User: The target is a glycopeptide from Basidiomycota: MYTLAFIFTLLFATVSFAGTHQVVFNSNCPTSYLQIPGHGNYKPGTYTFNGDVSAAIASAGPSCSVDGNNCASVEFTLNSAGTSTGDITLIPPHKSTSQVNFHMTPGGSGASCNDQNCGKDNAFYQPTDYSAQRYESSPDSGIVINFTC

The starting design is a 92-residue minibinder: SNEEEAREVFKRMRKLAFRIVLSVYFGQLDEAEELAEELLDALDEYEALGGPEDYIEEIRDYAEAVLDALDTDDIEERREAVLELSSAVHAQ

Where do they meet?

Reply: Binder helices 1 and 4 lie against target strand residues, including E75, T77, D87 and Y135, and loop residues such as P37, A55 and T83. The structures and binding effects are all predictions and may be mistaken.

User: Binder loop residue A91 only grazes the target's N79, A81 and G82. Should A91T go into the affinity-maturation round?

Reply: Optional; predicted binding seems unaffected. Threonine rests against target A81, while binder L83 loses contact with target P37. The start remains the working design.

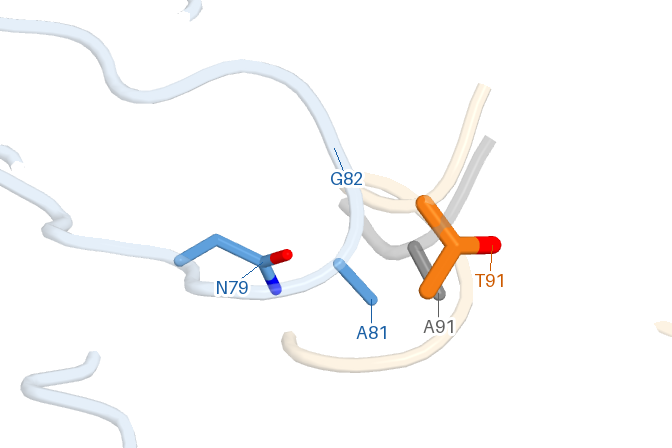
A91T beside target N79, A81 and G82, with the old side chain gray, the new one orange and target residues blue. Here and below, any dashes link polar atoms that lie close in one sampled model; a bond that most other predictions lack is treated as absent in the text.

User: At that same lightly touching alanine, does A91V leave binding intact?

Reply: No, it severely impairs predicted binding, and no reliable bound arrangement emerges. Since similarly sized threonine is tolerated, the trouble may be added bulk without a polar group.

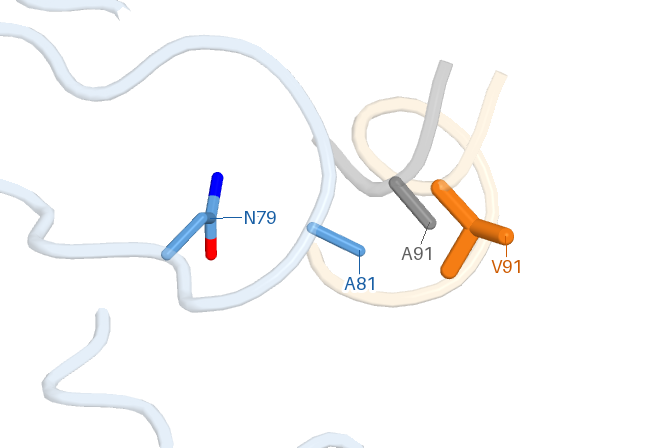
A91V beside target N79 and A81.

User: S86, on binder helix 4, just brushes target S54. Can S86L be regarded as beneficial for engagement of the target?

Reply: No, it is predicted to be highly detrimental. The variant cannot be placed confidently on the target, perhaps because leucine needs more room than this spot offers.

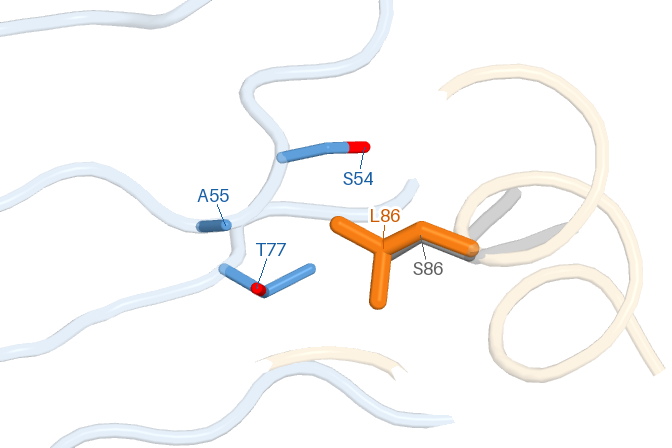
S86L laid onto the working design's pose, with target S54, A55 and T77.

User: L83, on the same helix, leans on target P37. Quick q: does L83Y make the binder bind the target better?

Reply: No, it is expected to bind far worse. No convincing complex forms in the model; tyrosine's larger ring may crowd the proline's loop.

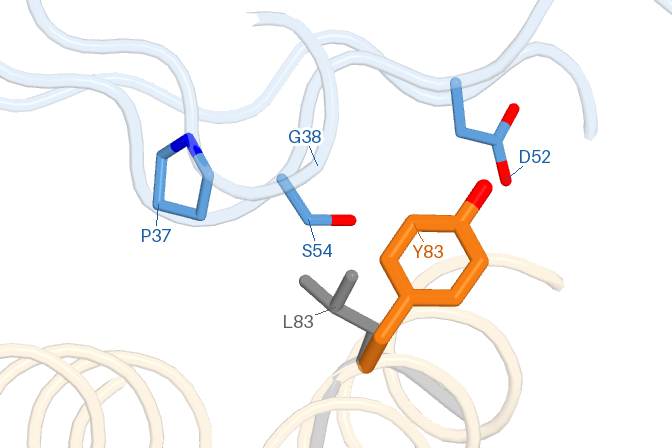
L83Y overlaid on the working design's pose, with target P37, G38, D52 and S54.

User: F18, on binder helix 1, sits against target A55, E75 and F76. Should F18T go into the maturation round?

Reply: Yes; it seems to boost predicted binding, and it joins the working design. Threonine keeps the A55 contact, and binder L22 now reaches target I57 and E75. Removing the bulky ring probably lets the helix settle more snugly.

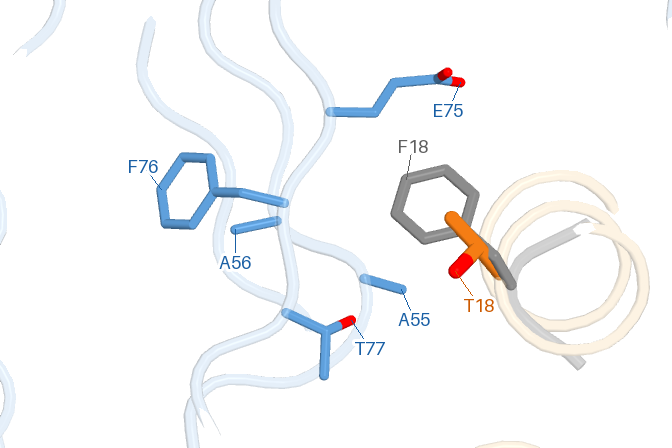
F18T among target A55, A56, E75, F76 and T77.

User: Y25, further along helix 1, lies on target P37 and hydrogen-bonds to the backbone of G38. Does Y25M leave binding intact?

Reply: No, modelled binding is badly impaired, so tyrosine stays. The variant has no dependable placement. Methionine lacks both a ring to cover the proline and a hydroxyl for the hydrogen bond, and either loss could matter.

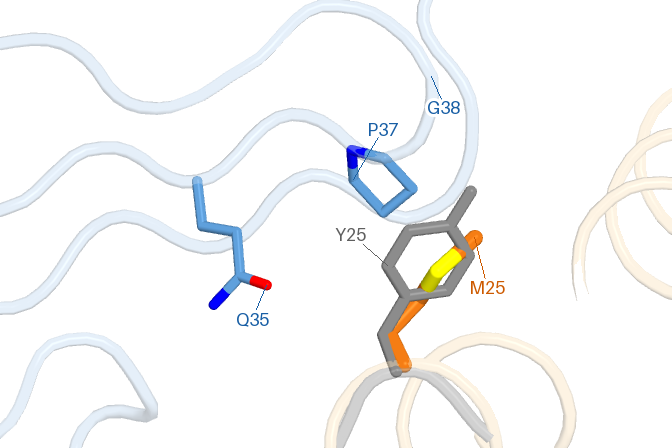
Y25M laid onto the working design's pose, with target Q35, P37 and G38.

User: I59, on binder helix 3, makes no lasting contact with the target. Can I59A be regarded as beneficial?

Reply: Yes, it benefits predicted binding and is carried forward. Alanine makes no lasting contact either, but binder Q92 gains backbone hydrogen bonds with target T83. The helices may repack, though the contacts do not show how that gain arises.

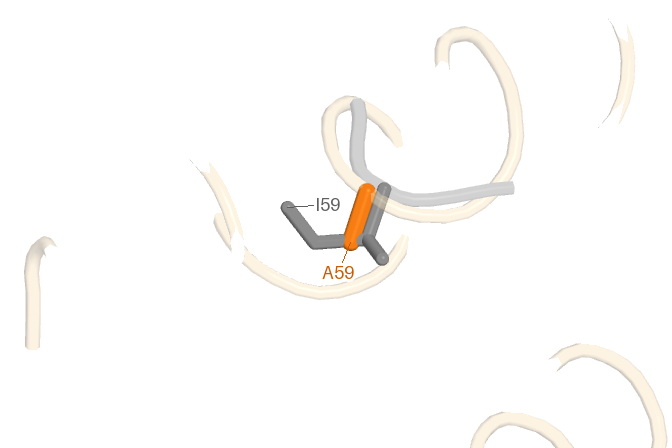
I59A, with no target residue near enough to draw.

User: R14, on binder helix 1, rests on target Y135. Quick q: does R14L make it bind better?

Reply: Yes, computed binding goes up sharply, and the working design takes the substitution. Leucine nestles against target T83, T85 and Y135, whose methyl groups and ring probably suit a compact nonpolar side chain better than a charged one. Binder F10 also meets target T83, and binder K11 and S87 gain backbone hydrogen bonds with target Q133 and N79, respectively. K11 loses touch with target Y130.

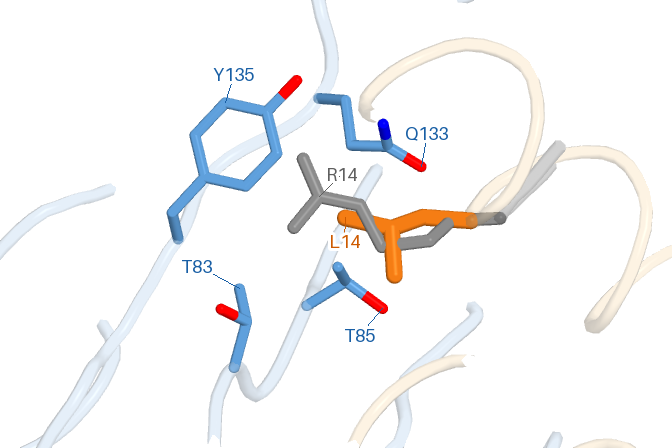
R14L beside target T83, T85, Q133 and Y135.

User: F26, on binder helix 1, touches target D67. Should F26R go into the maturation round?

Reply: Optional; predicted binding seems unchanged, so phenylalanine stays. Arginine hydrogen-bonds to the D67 backbone, but binder L22 loses contact with target E75, and binder H90 loses a hydrogen bond to target T85. These changes may cancel.

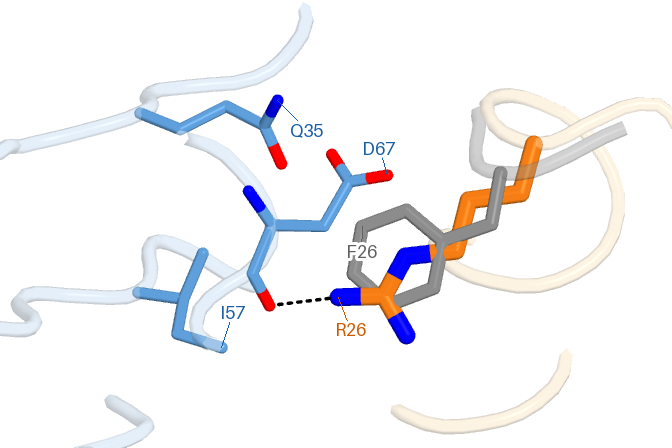
F26R near target Q35, I57 and D67.

User: K11, on binder helix 1, has its backbone hydrogen bond with target Q133 and lies against Y135. Does K11R leave binding intact?

Reply: Yes, essentially untouched in the prediction. Arginine, likewise long and positive, keeps both interactions, and binder A91 settles against target A81. The working design retains lysine.

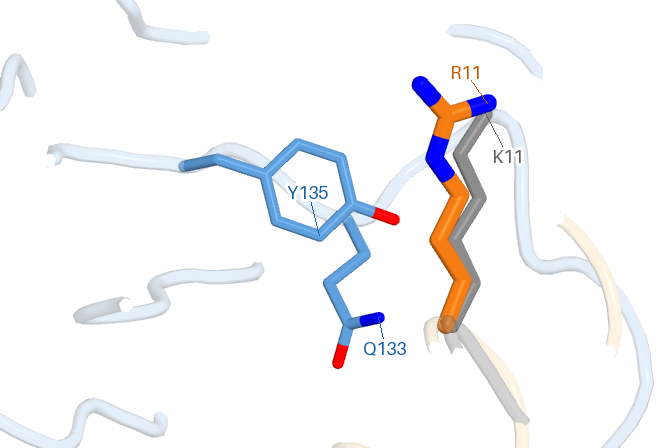
K11R beside target Q133 and Y135.

User: Returning to binder F26, which rests on target D67, can F26Y be regarded as beneficial?

Reply: No, it is inconsequential for modelled binding and is not adopted. Tyrosine keeps the D67 contact and hydrogen-bonds to target Q35, but the same binder L22 and H90 interactions lapse as with arginine, possibly offsetting the gain.

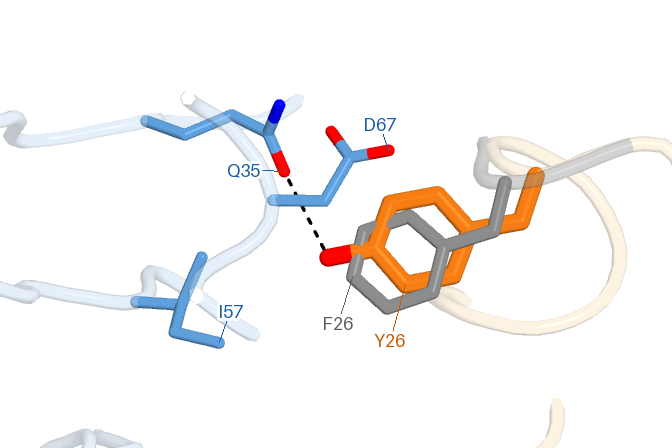
F26Y near target Q35, I57 and D67.

User: Back at binder A91, which skims target N79, A81 and G82, does A91S make it bind better?

Reply: No, predicted binding stays about the same, and alanine remains. Serine skims the same residues, apparently small enough to disturb nothing.

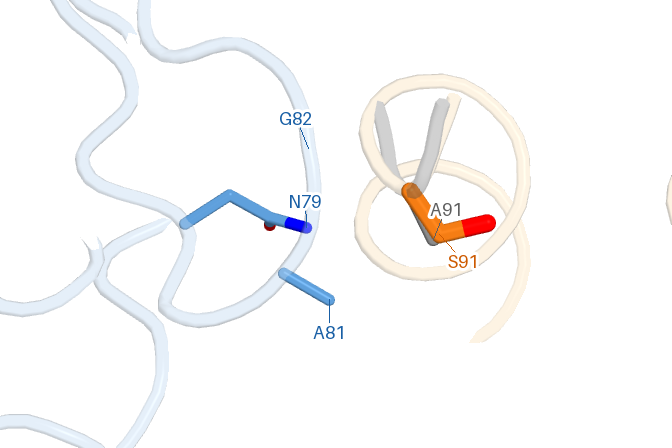
A91S beside target N79, A81 and G82.

User: Binder K11 still meets target Q133 and Y135. Should K11H go into the maturation round?

Reply: Optional; computed binding seems unaffected, so lysine stays. Histidine preserves both interactions and adds a hydrogen bond to Y135, which may merely replace one with water.

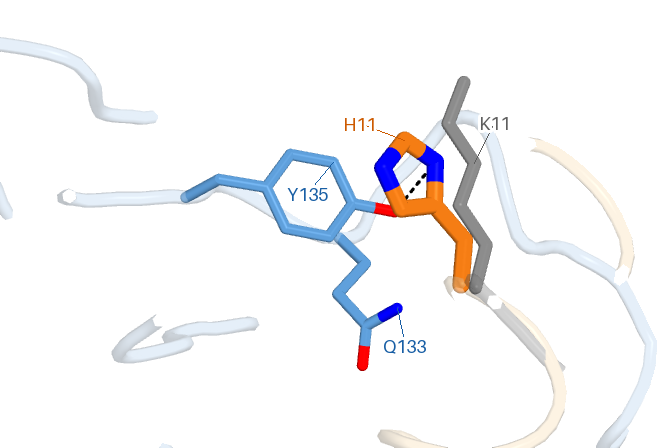
K11H beside target Q133 and Y135.

User: Does F26H, replacing the binder ring that lies on target D67, leave binding intact?

Reply: Yes, predicted binding is essentially unchanged, and phenylalanine is kept. Histidine lies on D67 too and hydrogen-bonds to it and to target Q35. The contacts do not explain why those bonds bring no benefit.

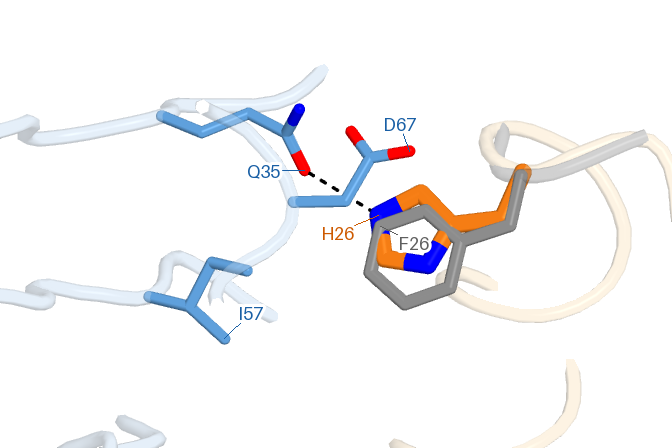
F26H near target Q35, I57 and D67.

User: S87, on binder helix 4, hydrogen-bonds to target D52 and, through its backbone, to N79. Can S87R be regarded as beneficial?

Reply: No, it is predicted to be inconsequential, so serine stays. Arginine keeps the backbone bond but rests against D52 without forming a salt bridge, probably an even trade for serine's hydrogen bond.

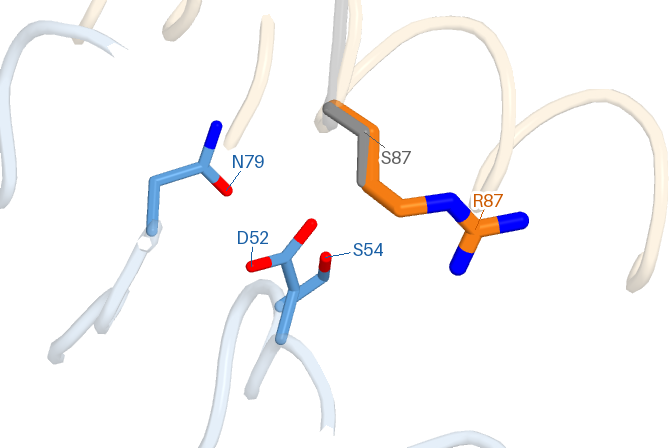
S87R beside target D52, S54 and N79.

User: Which design comes out best overall?

Reply: The one carrying R14L, F18T and I59A, predicted to bind far better than the start: SNEEEAREVFKRMLKLATRIVLSVYFGQLDEAEELAEELLDALDEYEALGGPEDYIEEARDYAEAVLDALDTDDIEERREAVLELSSAVHAQ

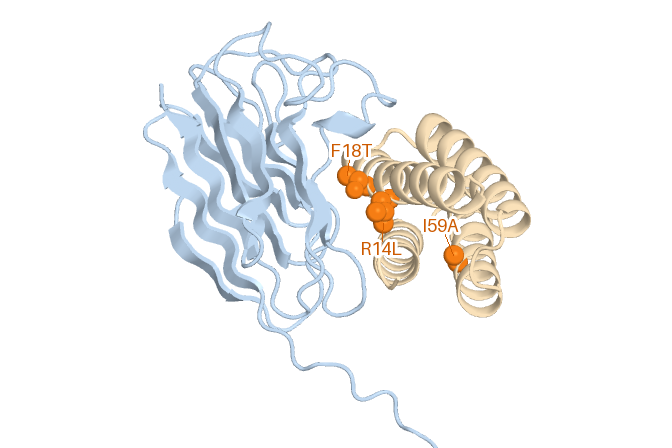
The final complex, with the target pale blue, the binder pale orange and the substituted side chains as orange spheres.

User: What does this target want from a binder?

Reply: On binder helix 1, the predictions favor nonpolar leucine at 14, a small side chain at 18 and tyrosine at 25 against target P37 and G38. Binder K15 forms salt bridges with target E75 and D87, and binder H90 hydrogen-bonds with target T83 and T85, though no variant tests either position. Away from the interface, alanine is favored over isoleucine at binder 59.

Binder positions 11, 26 and 87 tolerate the substitutions tried, with no predicted gain even from extra hydrogen bonds. Around helix 4, the predictions favor leucine at 83, serine at 86, and alanine or a small hydroxyl-bearing residue at 91. They argue against methionine at 25, tyrosine at 83, leucine at 86 and valine at 91.